Researcher: The target is a DNA-binding protein from Alphaproteobacteria, possibly just one domain of it. The site combines helices, strands and loops.

Target sequence: MPVHNPDDLLSRKDVAAALTAAGYPVSPHTLSTYATRGGGPIYRLFGKKPLYRWGDAMEWAQSRLSKPIRTTSELEAA

Starting minibinder: SILERLDRIFKSDNAEKLYDKMSDEMDSLWYYYDLVVNKGKELSEEEYKEVEELLEIIEKVLEEIRKSQ

Co-folded model of the target and the binder:
């Protein structure tokens, strides 16, 4: 069971794996697309390598959850 | 063009497999892709050479993936 401290810096590959293991499915390619377009987790560059602080990645993943719903149309009505 | 080759990599249906096989190379190539696409950066001769080397390696692996499908 991998445990990450909030200040751990993770590569794009490793943060995608850690988020997926935590229940937030995401791929490294999806993260790269977000980094290009915007709307993804905050990252920093170590040379050419993007590194994500685990706490920031988890906050981002949590922010993407909708409110609890029983049917998807509850989101459309709002 | 260099942009067309970069687009082909990052818009490929096989981009996920490329990340699995070559994560460090894909991170480096993505760095340049983001600069070109989002910042309009003109690559230096040295940067252009590095991008060409990355593309050569990655495009070869992409072709191998396509042949196995």
């Amino acid at each position: 069971m991998p445990v990450h401290n909030p200040d751990d810096l993770l590569s794009r590959k490793d943060v995608a794996a850690a988020l997926t293991a935590a229940g937030y499915p995401v791929s490294p390619h999806t993260l790269s697309t977000y980094a290009t377009r915007g709307g993804g987790p905050i990252y920093r560059l170590f040379g050419k390598k993007p590194l994500y602080r685990w706490g920031d990645a988890m906050e981002w993943a949590q922010s993407r959850l909708s409110k609890p719903i029983r049917t998807t149309s509850e989101l459309e009505a709002a | 063009s260099i942009l067309e080759r970069l687009d082909r990599i990052f818009k490929s249906d096989n981009a996920e497999k490329l990340y699995d096989k070559m994560s460090d190379e894909m991170d480096s190539l993505w760095y340049y892709y983001d600069l070109v696409v989002n910042k309009g950066k003109e690559l230096s001769e040295e940067e252009y050479k590095e991008v060409e080397e990355l593309l050569e390696i990655i495009e070869k692996v992409l072709e191998e993936i396509r042949k196995s499908q």

What lines the site?

Modeller: The target's helices supply Arg12, Lys13, Pro28, His29, Ser32, Ala35 and Thr36, its strands Leu45, Lys49 and Pro50, and its loops Ser27, Tyr43, Gly47 and Lys48. All structures and effects here come from a prediction model, so real binding may differ. Each variant is compared with the template, the best design so far.

Researcher: Take Y19Q+D27L. In binder helix 2, Tyr19 rests against target Pro28, His29 and Ser32 and hydrogen bonds to Ser32. In helix 3, Asp27 forms a salt bridge with target Lys49 and touches Pro50.

Modeller: The pair is predicted to be very harmful. The binder no longer has a reliable placement on the target. Losing both an aromatic surface and a charge pair could explain that, but the two effects cannot be separated.

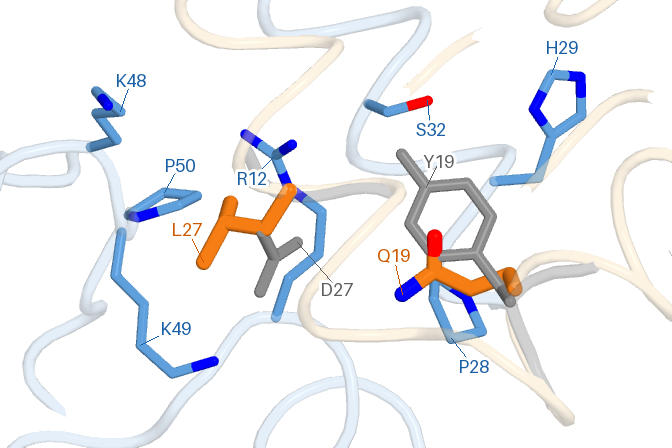
Y19Q+D27L overlaid on the earlier pose near target Pro28, His29, Ser32, Lys49 and Pro50, with old side chains gray, new ones orange and target residues blue. The close-ups each come from a single predicted structure, whose polar contacts are dashed; only those that persist from model to model count as bonds in the text.

Researcher: What about E16D+W30Q? Binder Glu16, in helix 2, hydrogen bonds to target Ser27 and touches His29. Trp30, in helix 3, lies against target Arg12, Ser32, Ala35 and Tyr43, and hydrogen bonds to Thr36 and the Ser32 backbone.

Modeller: Together they are predicted to be harmful. Asp16 keeps the old contacts and adds a hydrogen bond to the His29 backbone. Gln30 hydrogen bonds to Arg12, Ser32 and Thr36, but packs only against Ser32. Polar contacts may be a poor substitute for the buried ring, though this variant isolates neither edit.

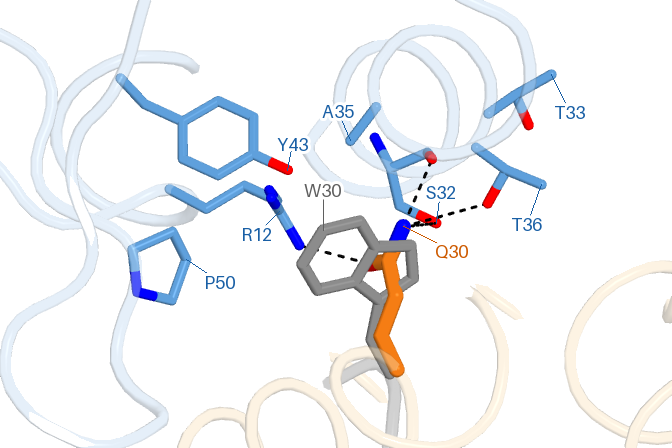
W30Q with target Arg12, Ser32, Ala35, Thr36 and Tyr43.

Researcher: Binder Tyr31, in helix 3, leans on target Leu45 and Lys48. How does Y31E fare?

Modeller: It is predicted to be severely harmful, leaving the docking uncertain. A glutamate might seem suited to a nearby lysine, but the ring probably serves to cover Leu45 and the hydrocarbon stem of Lys48, which a carboxylate does poorly.

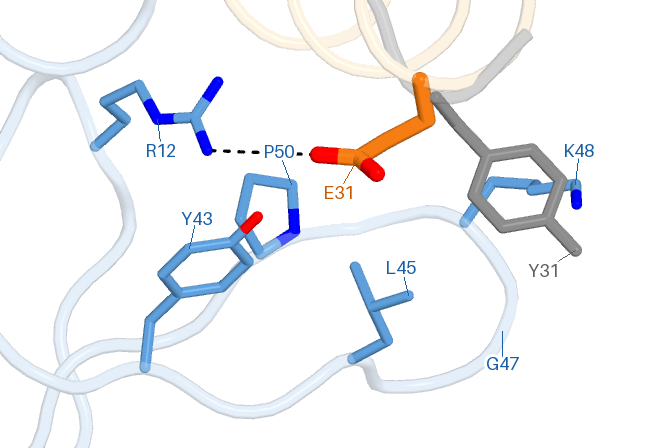
Y31E with target Leu45, Gly47 and Lys48.

Researcher: Y32A shortens the neighboring binder tyrosine, which both touches target Lys48 and hydrogen bonds to it.

Modeller: That edit is predicted to be harmful. Ala32 makes no lasting contact with the target. A methyl group is presumably too short to support the lysine and cannot replace the hydrogen bond.

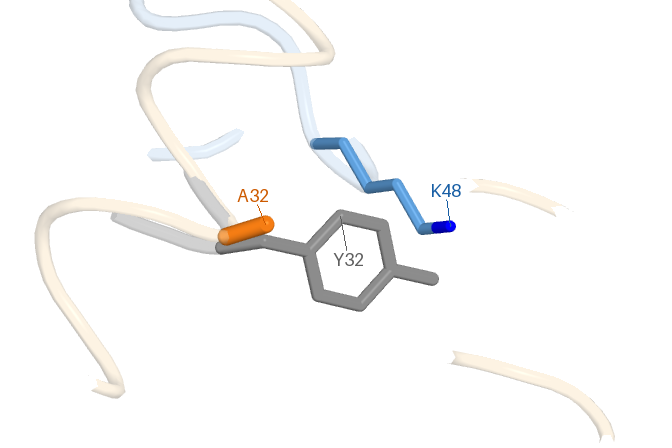
Y32A with target Lys48.

Researcher: Y19W puts a larger ring where binder Tyr19 meets target Pro28, His29 and Ser32. What happens?

Modeller: The larger ring is predicted to be harmful. Trp19 touches the same residues and reaches target Arg12, but the hydrogen bond to Ser32 disappears, and binder Glu16 stops packing against His29. Tyrosine's size and hydroxyl seem to suit this spot better than extra surface does.

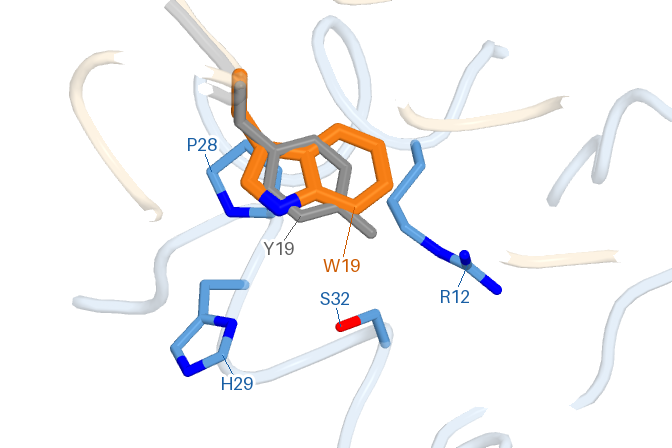
Y19W with target Arg12, Pro28, His29 and Ser32.

Researcher: In binder helix 4, Glu50 forms a salt bridge with target Lys48. What does E50F do?

Modeller: It is predicted to be harmless, with no clear gain either, so the template stays. Phe50 lies against Lys48, while binder Tyr32 loses its hydrogen bond to that lysine. The new packing may roughly offset the lost polar contacts.

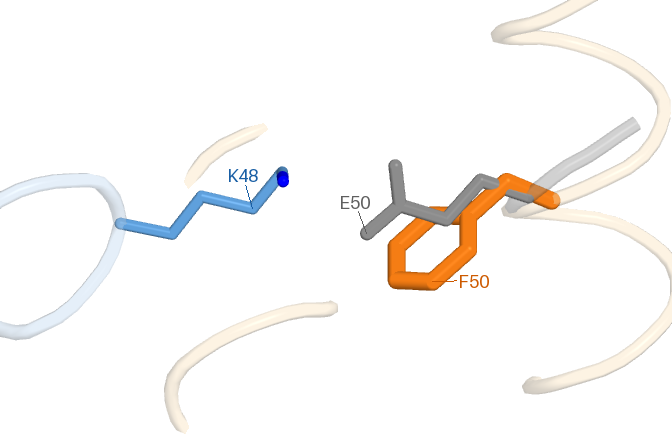
E50F with target Lys48.

Researcher: E53R reverses a charge in the same helix. Binder Glu53 has no lasting contact with the target.

Modeller: The reversal is predicted to be helpful, and this variant becomes the template. Arg53 has no lasting target contact either, so the interface does not explain the gain. One possibility is a better charge balance within this glutamate-rich helix.

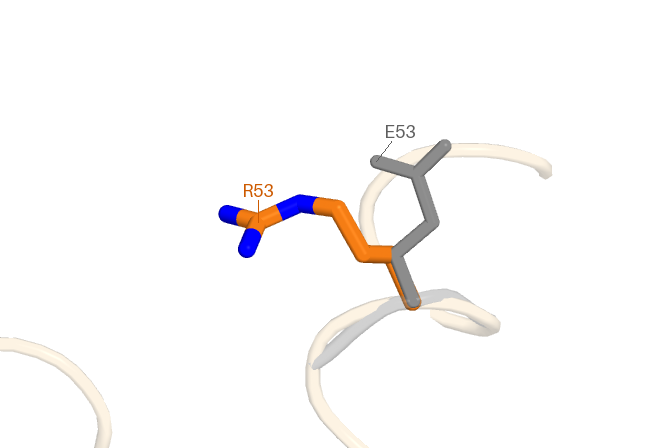
E53R, with no target residue near enough to be shown.

Researcher: How about W30F? In this template, binder Trp30 touches target Pro50 as well as Arg12, Ser32, Ala35 and Tyr43, and hydrogen bonds to Thr36 and the Ser32 backbone.

Modeller: Phenylalanine here is predicted to be very harmful. No dependable binding arrangement emerges. Being aromatic is apparently not enough: the smaller ring covers less surface and lacks tryptophan's NH donor.

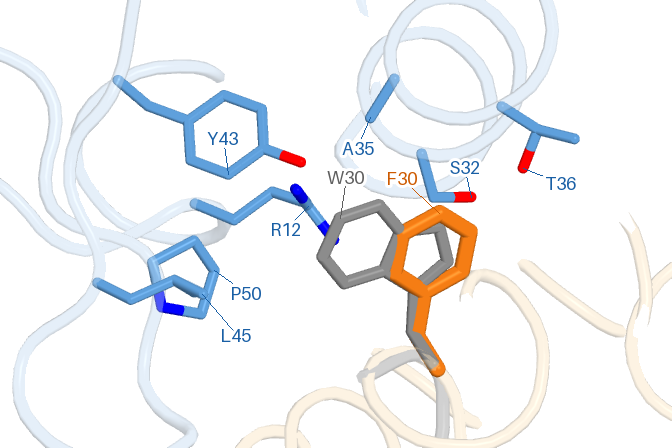
W30F with target Arg12, Ser32, Ala35, Thr36, Tyr43 and Pro50.

Researcher: And E16D by itself, shortening the binder glutamate that hydrogen bonds to target Ser27 and touches His29?

Modeller: Alone, it is predicted to be harmless, about level with the template, and is not carried forward. Asp16 keeps both contacts and adds the hydrogen bond to the His29 backbone. Elsewhere, binder Asp20 makes a backbone hydrogen bond with target Lys13, and binder Asn38 touches target Thr36. Extra contacts evidently need not improve a design. This result also points to W30Q as the likely cost in E16D+W30Q.

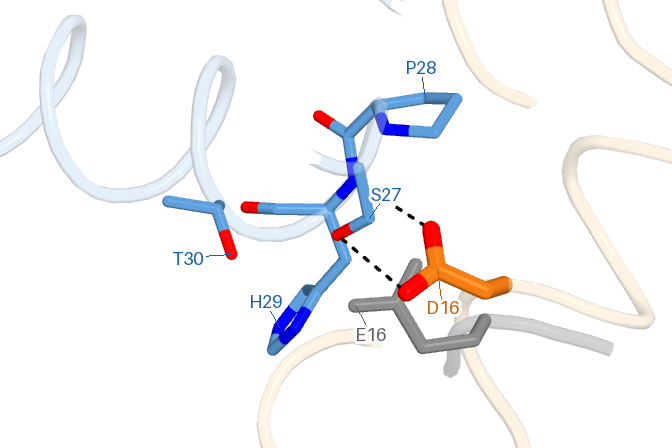
E16D with target Ser27, Pro28, His29 and Thr30.

Researcher: Binder Ser28, in helix 3, only grazes target Lys48. What comes of S28T?

Modeller: The added methyl group is predicted to be helpful, so S28T joins E53R in the template. Thr28 still just brushes Lys48, and the contacts offer no clear reason for the improvement.

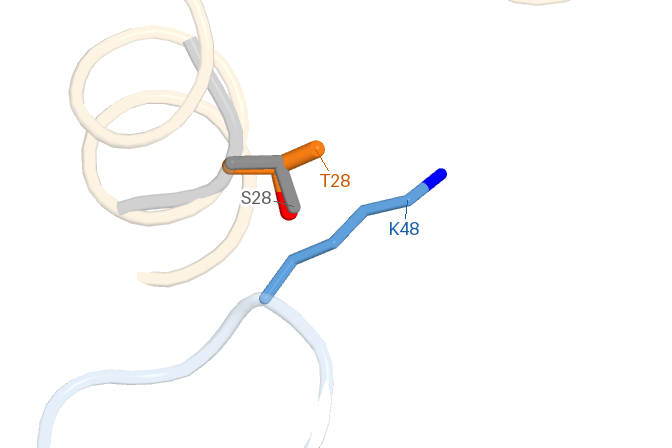
S28T with target Lys48.

Researcher: Consider K11E+E16D. Binder Lys11, in helix 1, has no stable target contact. Glu16 lies against target Ser27 and His29 and hydrogen bonds to Ser27.

Modeller: This combination is predicted to be harmless but no better, and neither edit is kept. Glu11 also stays clear of the target. Asp16 again bonds to Ser27 and the His29 backbone, and binder Phe10 gains a backbone hydrogen bond with His29. Position 11 seems to tolerate either charge, perhaps because it is outside the interface.

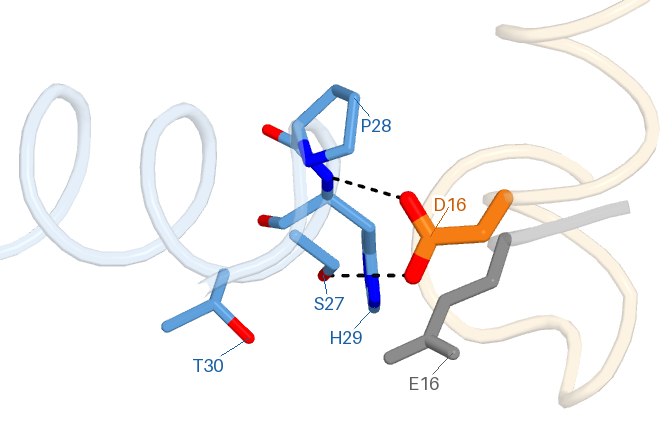
E16D with target Ser27, Pro28, His29 and Thr30.

Researcher: What of Y33L? Binder Tyr33, in helix 3, makes only glancing contact with target Thr36.

Modeller: Leucine there is predicted to be harmful. Leu33 has no persistent target contact, although binder Phe10 again gains its backbone hydrogen bond with target His29. So faint a lost contact hardly explains the result. The tyrosine may instead support the binder's own fold.

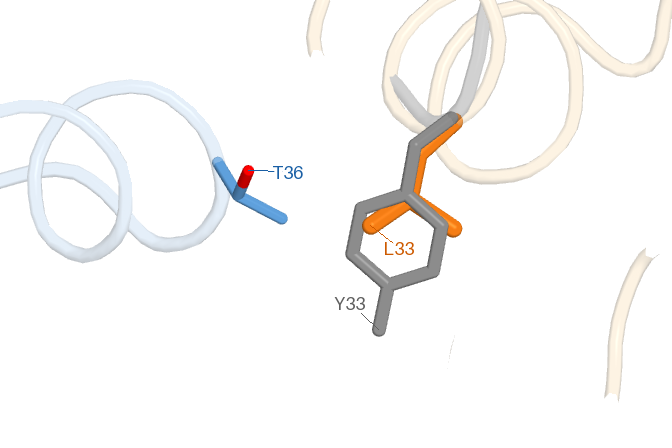
Y33L with target Thr36.

Researcher: D34N removes a charge from binder helix 3, where Asp34 skims target Ala35, Thr36 and Tyr43.

Modeller: The swap is predicted to be harmless, with little change either way, and the template stands. Asn34 lightly touches the same residues, which suggests the negative charge contributes little here.

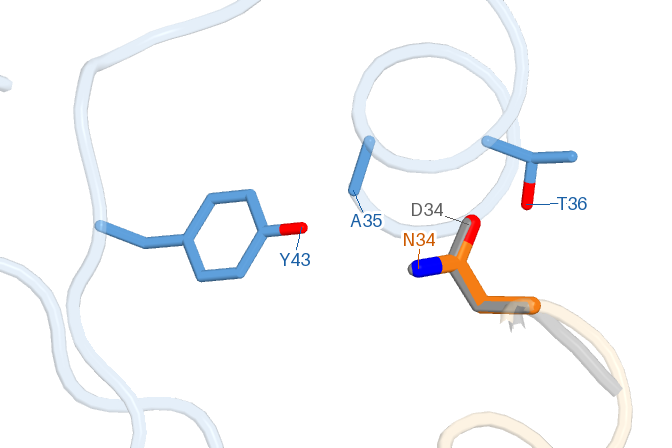
D34N with target Ala35, Thr36 and Tyr43.

Researcher: E16H+W30T changes binder Glu16, which meets target Ser27 and His29, and Trp30, which spans target Arg12, Ser32, Ala35, Thr36, Tyr43 and Pro50. How does that go?

Modeller: These edits are jointly predicted to be highly harmful. His16 loses the Ser27 hydrogen bond and scarcely reaches His29, while Thr30 touches only Ser32. Binder Asp27 gains a salt bridge with target Arg12, apparently too little to compensate. Both positions lose contacts, so either or both may be responsible.

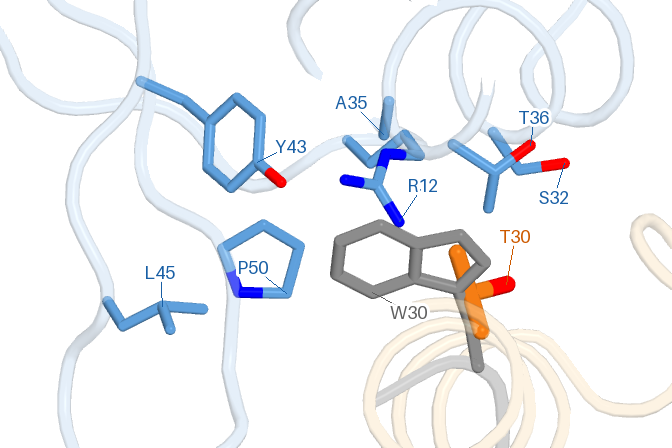
W30T with target Arg12, Ser32, Ala35, Thr36, Tyr43 and Pro50.

Researcher: What about E16D+D34T? Binder Glu16 has its contacts with target Ser27 and His29, and Asp34 sits loosely beside target Ala35, Thr36 and Tyr43.

Modeller: The two together are predicted to be helpful, and both enter the template. Asp16 bonds to Ser27 and the His29 backbone, while Thr34 only brushes Ala35 and Thr36. Binder Phe10 and Asp20 gain backbone hydrogen bonds with target His29 and Lys13 respectively, and binder Tyr19 stops packing against Ser32. Since E16D made little difference before, the gain may come from D34T or from the combination, but no variant has D34T alone.

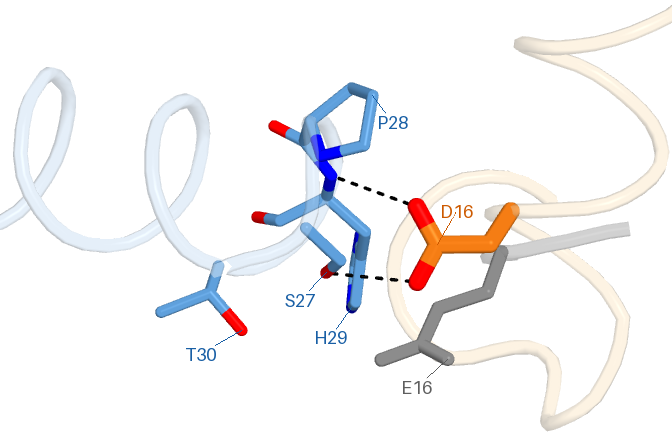
E16D with target Ser27, Pro28, His29 and Thr30.

Researcher: W30L puts an aliphatic side chain in place of binder Trp30, with its broad packing from target Arg12 to Pro50 and its hydrogen bonds to Thr36 and the Ser32 backbone.

Modeller: It is predicted to be harmful, so Trp30 stays. Leu30 touches only Ser32. Nearby, binder Tyr19 regains packing with Ser32, Asp27 pairs with target Arg12 and Thr34 hydrogen bonds to target Thr36, while Asp16 loses packing with His29. Like the other replacements, leucine probably cannot match tryptophan's broad surface.

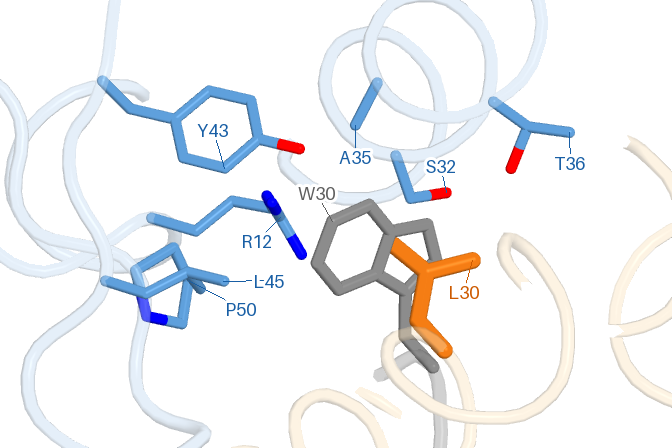
W30L with target Arg12, Ser32, Ala35, Thr36, Tyr43 and Pro50.

Researcher: Which design comes out best overall?

Modeller: The one carrying E16D+S28T+D34T+E53R. It is predicted to be far better than the start, with a confidently modelled interface.

Final sequence: SILERLDRIFKSDNADKLYDKMSDEMDTLWYYYTLVVNKGKELSEEEYKEVERLLEIIEKVLEEIRKSQ

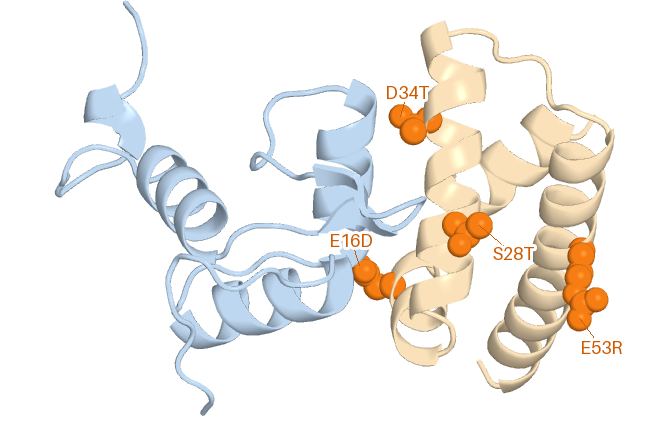
The final complex, with the target pale blue, the binder pale orange and side chains that differ from the start as orange spheres.

Researcher: So what does this target want from a binder?

Modeller: The predictions favor an interface built on aromatic side chains. Binder position 30 prefers tryptophan, which covers target Arg12, Ser32, Ala35, Tyr43 and Pro50 while also hydrogen bonding. Every variant replacing it fares worse, including the one with phenylalanine. Tyr31 against target Leu45 and Lys48, and Tyr32 against Lys48, are favored over glutamate and alanine respectively. Position 19, beside target Pro28, His29 and Ser32, prefers tyrosine to the bulkier tryptophan.

Around these rings, the favored design offers polar partners. Either acidic residue at binder position 16 serves target Ser27 and His29. Asp24 and Asp27 pair with target Lys49, and Asn38 bonds to the target's Thr36 backbone, though none of these is changed alone. Glu50 pairs with target Lys48, but phenylalanine is tolerated there.

The predicted gains come with modest edits at or beyond the rim: Thr28, Arg53, and Thr34 together with Asp16. The predictions argue against shrinking the central rings, trading them for polar groups, or assuming that a residue with little target contact, such as binder Tyr33, is free to change.